The target is a YabP family protein from Alicyclobacillus.

Target sequence: MDPAEGHDVHIFGRREIEVTGVERLERFDAEAFVIATRAGELSVQGKSLAIKAFDRQTGIIRIEGEIGALLYGDHRRAPRWGRLRP

Starting nanobody, numbered sequentially rather than by an antibody scheme: QVQLVESGGGVVQTGDSLMLSCTVSGHTFSIVGMGWFRQTPRKQREFVAAISRTGGKTIYGNSVKGRFTVSRDNAKNMVYLRMNSLKPEDTAVYFCAVVGDVTQSSLTENEVIYWGQGTQVTVSS

Here is the predicted structure of the unmutated complex.
């Protein structure tokens, strides 16, 4: 097993996030990005999110906006934010 | 899930103008940059043009700069490519593409998140 997995997350002032080890961008909107990474599925949640840059060769995505939460692991495919509304 | 549908391709003569359109469905159009690429049978997809999320910045491949103009209408979820002074070497399948924001002077296919189906443009001598 190669010990260098190559997945990292860098958050800059909660206004920008850089994710490495990206395999696919599964889905996204202004409130959440669901990213397949070498270390599992990552959900980046926030407000006013937009894609700053994407490079498939390096496996890096940069997202700007107000970063609120990061969640790893399996979860249901339906948007969780829609289910939490009263 | 994003769907991209190109239209406006066809057969034209050298020197003609043509406008391609791309309708973008699905999630928020305003949070992505948009690009145009083209492909001939013997080559990799070539970068043609891209436009930032807001429309404030455009960039062009060297072979089309000064002849092609990319624009977008965020109210209609559409992106356009106006092609002037067409030449036989512009013959290709043209692809609409979702990209990140446009901050660099050029893009490659590695920066494409989603591709359209393509529309054929043929420029006769």
């Amino acid at each position: 097993m190669d010990p260098a997995e190559g997945h990292d997350v860098h958050i800059f002032g909660r206004r920008e996030i850089e994710v490495t080890g990206v395999e696919r961008l599964e889905r996204f909107d202004a409130e959440a990005f669901v990213i397949a990474t070498r270390a599992g599925e990552l959900s980046v949640q926030g407000k006013s999110l937009a894609i700053k840059a994407f490079d498939r060769q390096t496996g890096i995505i940069r997202i700007e906006g107000e970063i609120g939460a990061l969640l790893y692991g399996d979860h249901r495919r339906a948007p969780r934010w829609g289910r939490l509304r009263p | 899930q994003v769907q991209l549908v190109e239209s406006g391709g066809g057969v034209v003569q050298t020197g003609d103008s043509l406008m391609l359109s791309c309708t973008v469905s699905g999630h928020t159009f305003s949070i992505v940059g948009m690009g145009w690429f083209r492909q001939t049978p013997r080559k990799q997809r070539e970068f043609v043009a891209a436009i930032s999320r807001t429309g404030g910045k455009t960039i062009y491949g060297n072979s089309v700069k000064g002849r092609f103009t990319v624009s977008r209408d965020n109210a209609k979820n559409m992106v356009y490519l106006r092609m002037n002074s067409l030449k036989p070497e512009d013959t290709a399948v043209y692809f609409c593409a979702v990209v990140g924001d446009v901050t660099q002077s050029s893009l490659t296919e590695n920066e494409v998140i989603y591709w359209g189906q393509g529309t054929q443009v043929t420029v006769s001598s």

All structures and mutation effects described here come from computation, not from experiment.

The first design combines His27Arg/Ile31Phe/Asn110Lys and is predicted to bind far more weakly than the starting nanobody. In the starting complex, Ile31 of CDR1 rests against the target's Phe28, Asp29, Ala30 and Ala50, and its backbone hydrogen-bonds to that of target Ile51. Asn110 of CDR3 hydrogen-bonds to target Arg56 and Gln57, while His27 of CDR1 only grazes target Asp29. The mutant cannot be placed reliably on the target, so its contacts are unknown and no single mutation can be blamed. The starting nanobody remains the working design, on which new mutations are made.

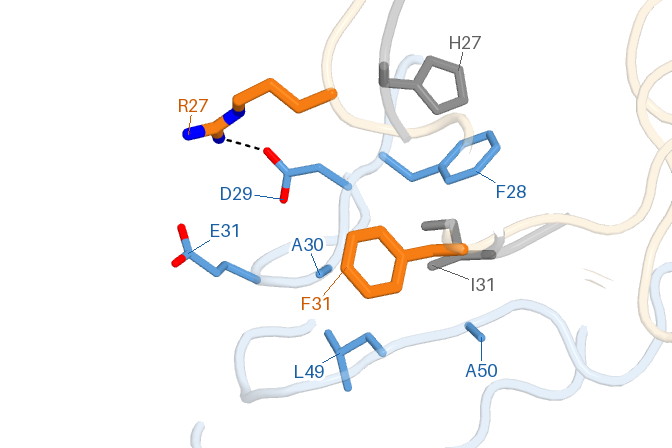
Ile31Phe and His27Arg near target Phe28, Asp29, Ala30 and Ala50, with old side chains in gray, new ones in orange and target residues in blue. The close-ups each come from a single predicted structure, whose polar contacts are dashed; some don't hold up in repeat predictions, and the text doesn't count them.

Val32Ala, in CDR1, is predicted to bind about as tightly as the working design. Valine lies against the ring of target Phe28, whereas the shorter alanine gives up that contact and only brushes target Ile51. The valine's extra methyl groups therefore seem to contribute little, and the mutation is not kept.

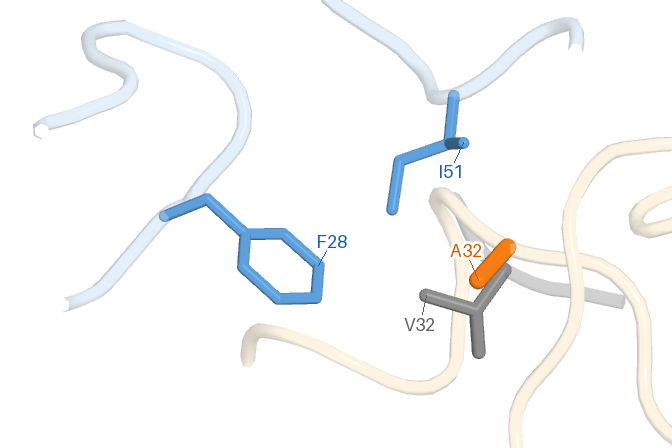
Val32Ala beside target Phe28 and Ile51.

With Glu111Gln in CDR3, the nanobody is expected to be a stronger binder. The glutamate sits close to target Asp55, putting negative charges side by side. Glutamine has nearly the same size and shape but is neutral, and it makes only light contact with target Phe54 and Asp55. The gain probably comes from relieving repulsion, since little new packing appears. This becomes the working design.

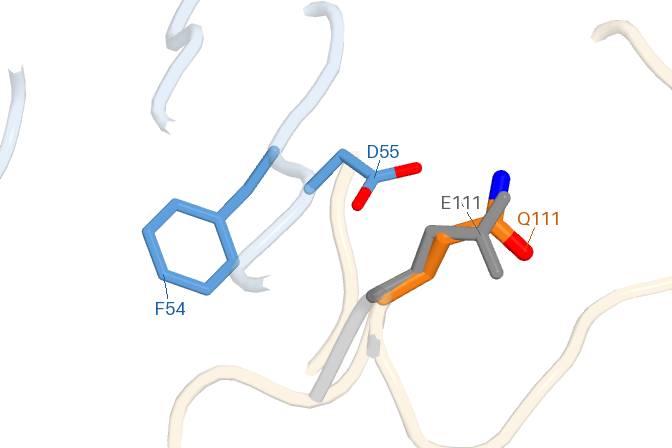
Glu111Gln beside target Phe54 and Asp55.

Asp101Ser, also in CDR3, gives a design predicted to bind more weakly. Asp101 lies near a like charge, target Glu64, but it also leans on target Lys52 and forms backbone hydrogen bonds with target Ile51 and Lys52. Serine removes the charge and keeps the Lys52 contacts, yet the bond to Ile51 is lost. A new contact between binder Thr28 and target Asp29 does not compensate. Aspartate may help hold the loop in a shape that pairs with the target strand, and it stays.

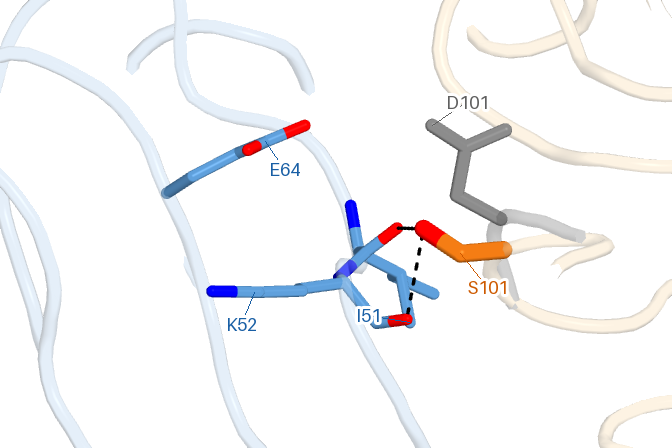
Asp101Ser with target Ile51, Lys52 and Glu64.

The design carrying Val112Phe is expected to be a much weaker binder. Val112, in CDR3, engages target Arg56 through a backbone hydrogen bond, which phenylalanine could in principle also make. However, no dependable binding mode emerges for the mutant, so the contacts do not explain the loss. One possibility is that the large ring disturbs the conformation of CDR3. Valine is retained.

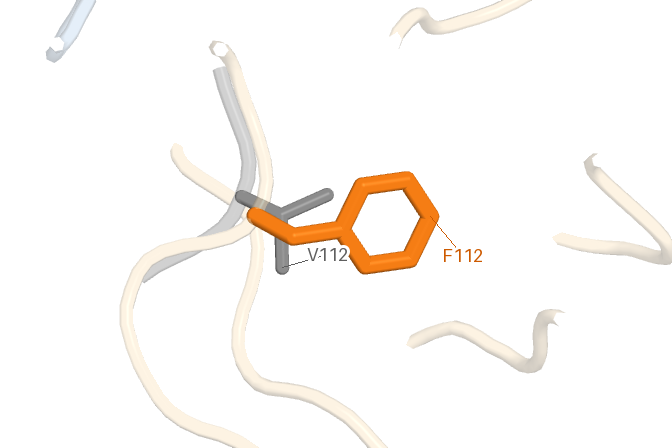
Val112Phe, with no target residue near enough to be drawn.

Mutating CDR3 with Asn110Gln/Gln111Ile/Ile113Trp yields a nanobody predicted to bind far more weakly. In the working design, Asn110 pairs its backbone with target Arg56 and touches target Gln57, Gln111 skims target Phe54 and Asp55, and Ile113 nestles against target Ile51 and Phe54. The mutant's position on the target is uncertain. Tryptophan may be too large for the hydrophobic patch that isoleucine covers, although either of the other mutations could be responsible. None is carried forward.

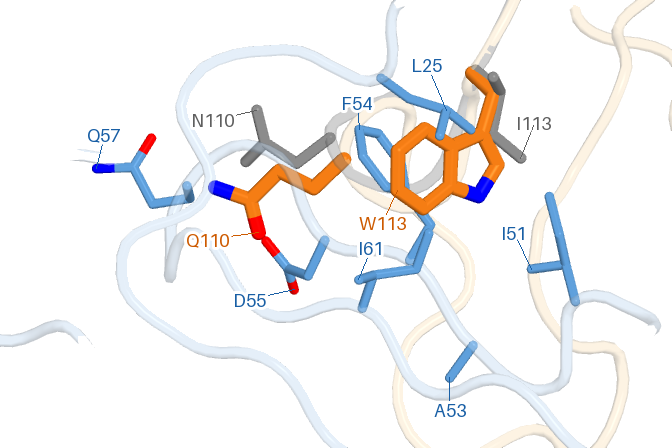
Ile113Trp and Asn110Gln, overlaid on the earlier design's pose, near target Leu25, Ile51, Phe54 and Gln57.

Thr28Asp/Val32Ile/Tyr114Arg is expected to make a much weaker binder. The nanobody's Thr28 and Val32 in CDR1 and Tyr114 in CDR3 all converge on target Phe28, and the mutant has no trustworthy bound structure. Placing charged groups around an exposed aromatic ring could spoil its nonpolar surroundings, and the new aspartate might also repel target Asp29. These effects cannot be separated here, and the working design is unchanged.

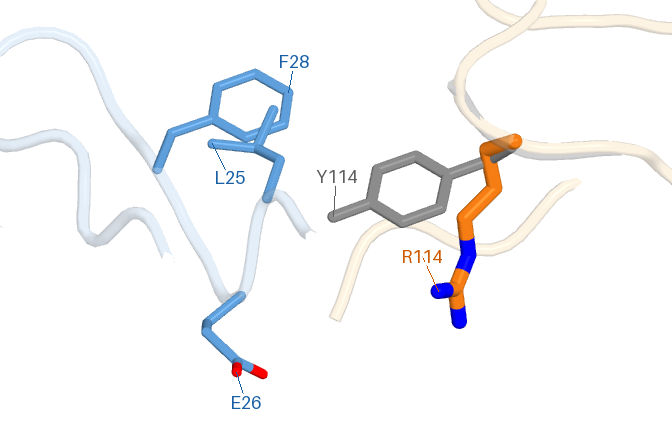
Tyr114Arg, overlaid on the earlier design's pose, with target Leu25, Glu26 and Phe28.

With Ile31Tyr alone, the nanobody is predicted to bind far more weakly. In the working design, this CDR1 isoleucine fits among target Phe28, Asp29, Ala30, Phe33 and Ala50, with its backbone bonded to target Ile51. Tyrosine keeps only the contact with Ala30 and loses the hydrogen bond, while binder Thr28 picks up contact with target Asp29. The site appears too confined for a long, rigid ring, so the mutation is dropped.

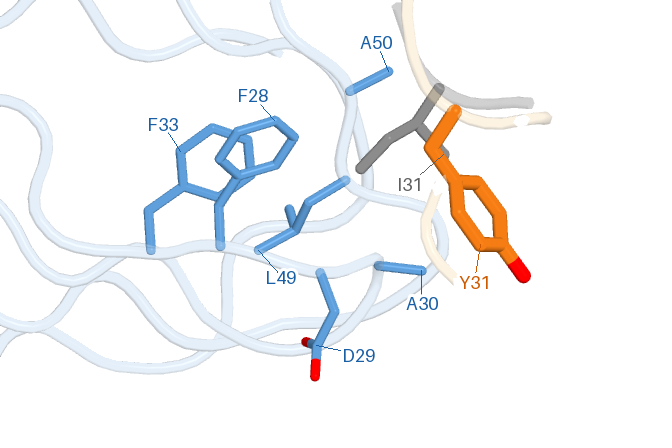
Ile31Tyr among target Phe28, Asp29, Ala30, Phe33 and Ala50.

Ile31Leu, at the same position, is expected to give a weaker binder. Leucine preserves the backbone bond to target Ile51 and the packing against target Phe28, Asp29 and Ala30, but no longer reaches target Phe33 or Ala50. Binder Val32 gains contact with target Ile51 without making up the difference. Because leucine and isoleucine are the same size and differ in where they branch, this suggests that shape matters here as well as hydrophobicity. Leucine is not adopted.

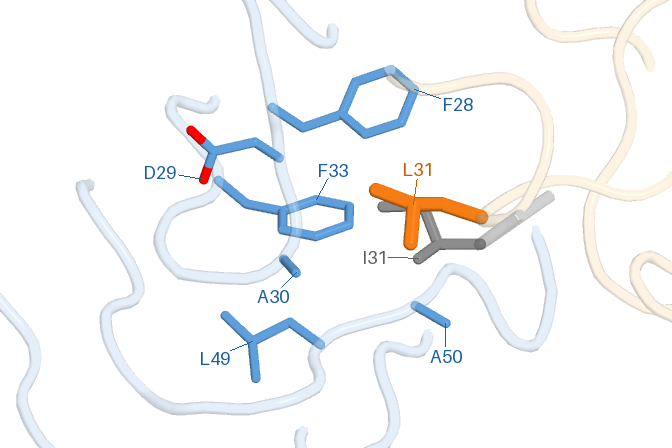
Ile31Leu among target Phe28, Asp29, Ala30, Phe33 and Ala50.

The combination His27Gln/Thr58Ser/Gly100Pro is predicted to bind more tightly. Binder positions 27 in CDR1 and 58 in CDR2 have no consistent contact with the target before or after. In CDR3, Gly100 merely grazes target Ile51, Lys52 and Ala53, whereas proline settles against target Ile51, Ala53 and Phe54. Its ring supplies nonpolar surface and restricts the backbone, which may lower the cost of ordering the loop.

The gain comes despite the loss of backbone hydrogen bonds from binder Ile31 to target Ile51 and from binder Asp101 to target Lys52. Proline is the likeliest contributor, though it is not tested alone. All three mutations enter the working design.

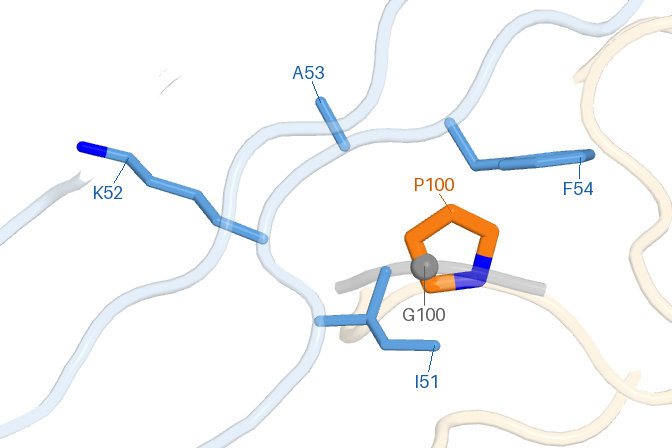
Gly100Pro alongside target Ile51, Lys52, Ala53 and Phe54.

Pro100Tyr/Asn110Arg/Val112Leu, all in CDR3, produces a design expected to be a much weaker binder. It replaces the proline lying on target Ile51, Ala53 and Phe54, the asparagine bonded to target Arg56 and Gln57, and the valine whose backbone bond also involves Arg56. No convincing complex is obtained. Every replacement is larger than the original, so crowding along the target strand is plausible, but its source cannot be located. The design is set aside.

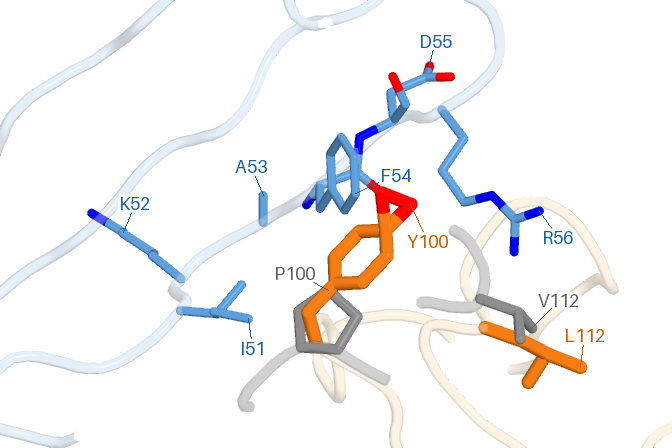
Pro100Tyr and Val112Leu along the target segment from Ile51 to Arg56.

A design with Thr28Trp/Pro100Tyr/Tyr114Arg is predicted to bind far more weakly. Before mutation, binder Thr28 and Tyr114 flank target Phe28, and binder Pro100 covers target Ile51, Ala53 and Phe54. Afterwards, the nanobody has no well-defined placement. Pro100Tyr and Tyr114Arg have each appeared in another strongly disfavored design, which casts suspicion on both without isolating either. The working design stands.

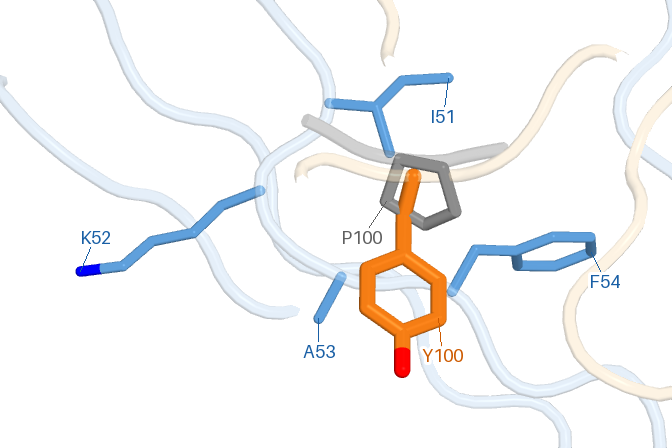
Pro100Tyr alongside target Ile51, Lys52, Ala53 and Phe54.

Introducing Thr28Ala/Gln111Trp/Ile113Gln is expected to give a much weaker binder. In the working design, Thr28 touches target Phe28, Gln111 now rests on target Phe54, and Ile113 lies against target Ile51 and Phe54 while making a backbone hydrogen bond to target Arg56. The mutant complex is too uncertain to read contacts from. A polar glutamine on the hydrophobic patch, a bulky tryptophan nearby or the trimming of Thr28 could each play a part. None is kept.

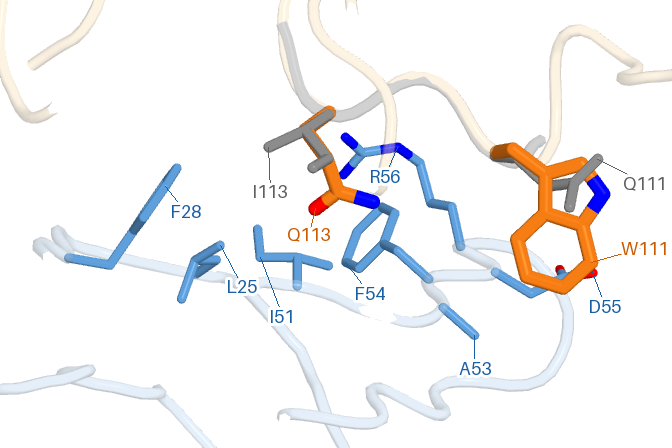
Ile113Gln and Gln111Trp, overlaid on the earlier design's pose, near target Ile51, Phe54, Asp55 and Arg56.

Gln27Lys, in CDR1, leaves predicted binding essentially unchanged. Glutamine has no persistent contact with the target, while lysine reaches target Asp29. Opposite charges look attractive, but no salt bridge appears, and a flexible side chain at the rim of an interface often gains little over being in water. The working design keeps glutamine.

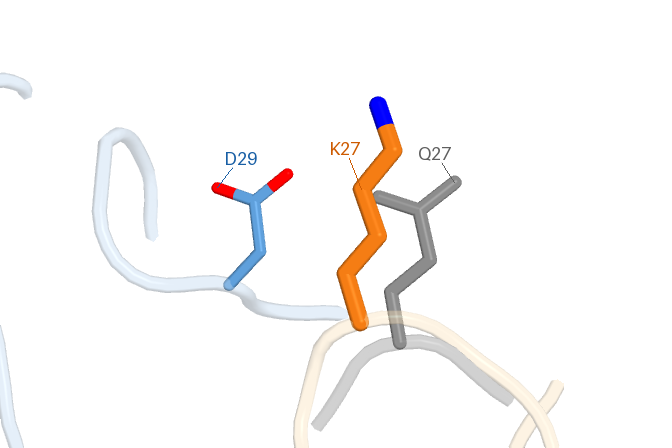
Gln27Lys beside target Asp29.

With Ile31Ala/Val32Ala/Ile113Val, the nanobody is predicted to bind more tightly. In CDR1, Ala31 gives up contact with target Ala30 and Ala50, keeps target Phe28 and Asp29, and restores the backbone hydrogen bond to target Ile51. Binder Ala32 still touches target Phe28. In CDR3, Val113 exchanges target Ile51 for target Leu25, while retaining its contact with target Phe54 and its backbone bond to target Arg56.

Elsewhere, binder Val98 now meets target Phe28 and binder Tyr114 hydrogen-bonds to the backbone of target Leu25, although binder Asn110 loses its packing against target Gln57. All three side chains have shrunk, which may let the loops seat more closely. The credit belongs to the set, especially as Val32Ala alone makes no clear difference in the starting nanobody. This becomes the working design.

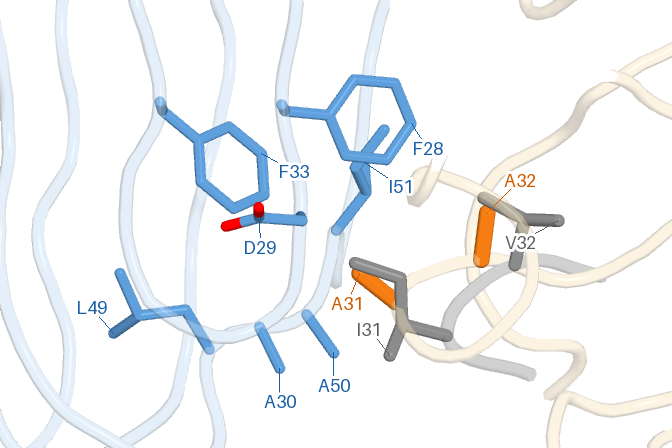
Ile31Ala and Val32Ala with target Phe28, Asp29, Ala30, Ala50 and Ile51.

The Gln111Tyr design is expected to be a much weaker binder. This CDR3 glutamine only skims target Phe54, whereas tyrosine presses against target Asp55. Its neighbors change too: binder Asn110 trades its hydrogen bond to target Gln57 for one to Asp55, now simply packing against Gln57, and binder Pro100 loses contact with target Ile51. Accommodating the ring seems to pull the loop out of its preferred arrangement. Glutamine stays.

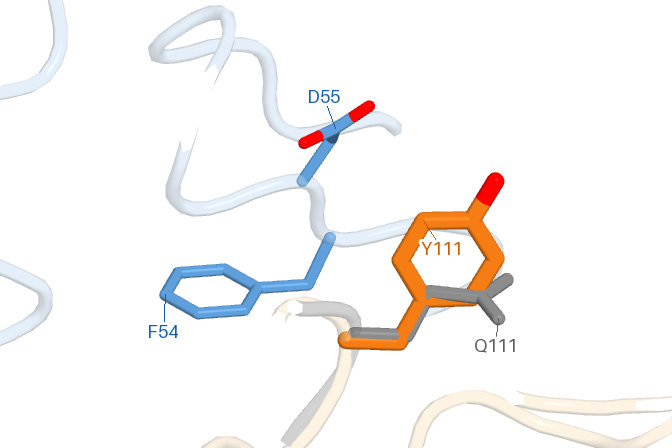
Gln111Tyr beside target Phe54 and Asp55.

Ala31Arg/Gln111Ser/Val112Pro is predicted to bind more weakly. In CDR1, Arg31 keeps alanine's contacts, extends to target Ala30, Ser48 and Ala50, and hydrogen-bonds to the backbone of target Ser48 and Leu49. In CDR3, Ser111 brushes target Phe54 just as glutamine does, and Pro112 preserves the backbone bond to target Arg56. These contacts do not explain the decline. Confining a long, charged arginine or stiffening CDR3 with another proline might carry a cost, but neither is tested separately. The mutations are not adopted.

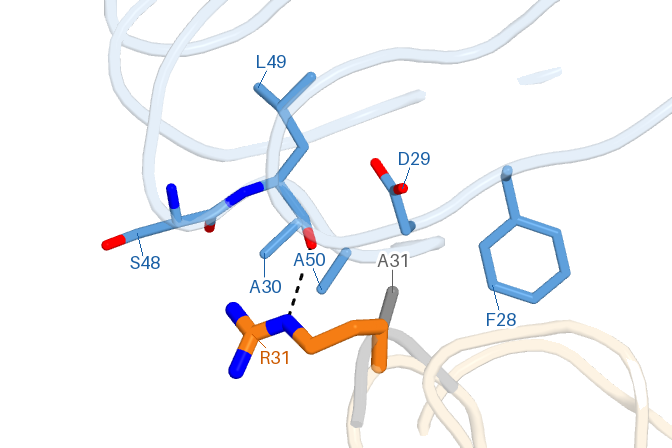
Ala31Arg with target Phe28, Asp29, Ala30, Ser48, Leu49 and Ala50.

The best design overall carries His27Gln/Ile31Ala/Val32Ala/Thr58Ser/Gly100Pro/Glu111Gln/Ile113Val. It is expected to be a much stronger binder than the starting nanobody, and its interface is predicted with confidence.

Final sequence: QVQLVESGGGVVQTGDSLMLSCTVSGQTFSAAGMGWFRQTPRKQREFVAAISRTGGKSIYGNSVKGRFTVSRDNAKNMVYLRMNSLKPEDTAVYFCAVVPDVTQSSLTENQVVYWGQGTQVTVSS

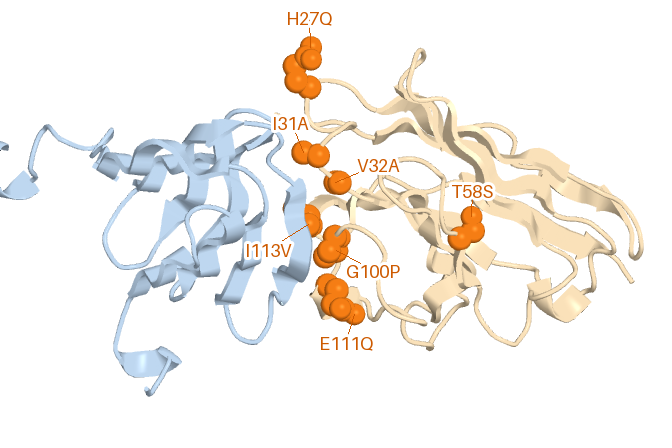
The whole final complex, with the target in pale blue, the nanobody in pale orange and the side chains that differ from the start as orange spheres.

The predictions favor a binder that surrounds target Phe28 and follows the target segment from Ile51 to Gln57, combining compact nonpolar packing with backbone hydrogen bonds. Binder Thr28, Ala31, Ala32, Val98 and Tyr114, all uncharged, gather around the Phe28 ring, and Thr28 and Tyr114 also bond to the target backbone. Binder Pro100 covers target Ile51, Ala53 and Phe54, binder Val113 meets target Leu25 and Phe54, and Arg53 of CDR2 rests on target Ala50. Backbone hydrogen bonds link binder positions 31 and 101 to target Ile51, and positions 110, 112 and 113 to target Arg56.

On the binder, the favored side chains are alanine at 31 and 32 together with valine at 113, proline at 100, and a neutral glutamine at 111 in place of an acid beside target Asp55. Asp101 is preferred to serine despite nearby target Glu64. Asn110, Val112 and Tyr114 are best left in place, although the evidence for 110 and 114 comes only from combined mutations. The clearest things to avoid are aromatic rings at binder positions 31, 111 and 112, where a single such mutation is predicted to weaken binding greatly. More tentatively, the predictions disfavor added bulk at binder positions 100 and 113, a polar side chain at 113, and new charges around target Phe28.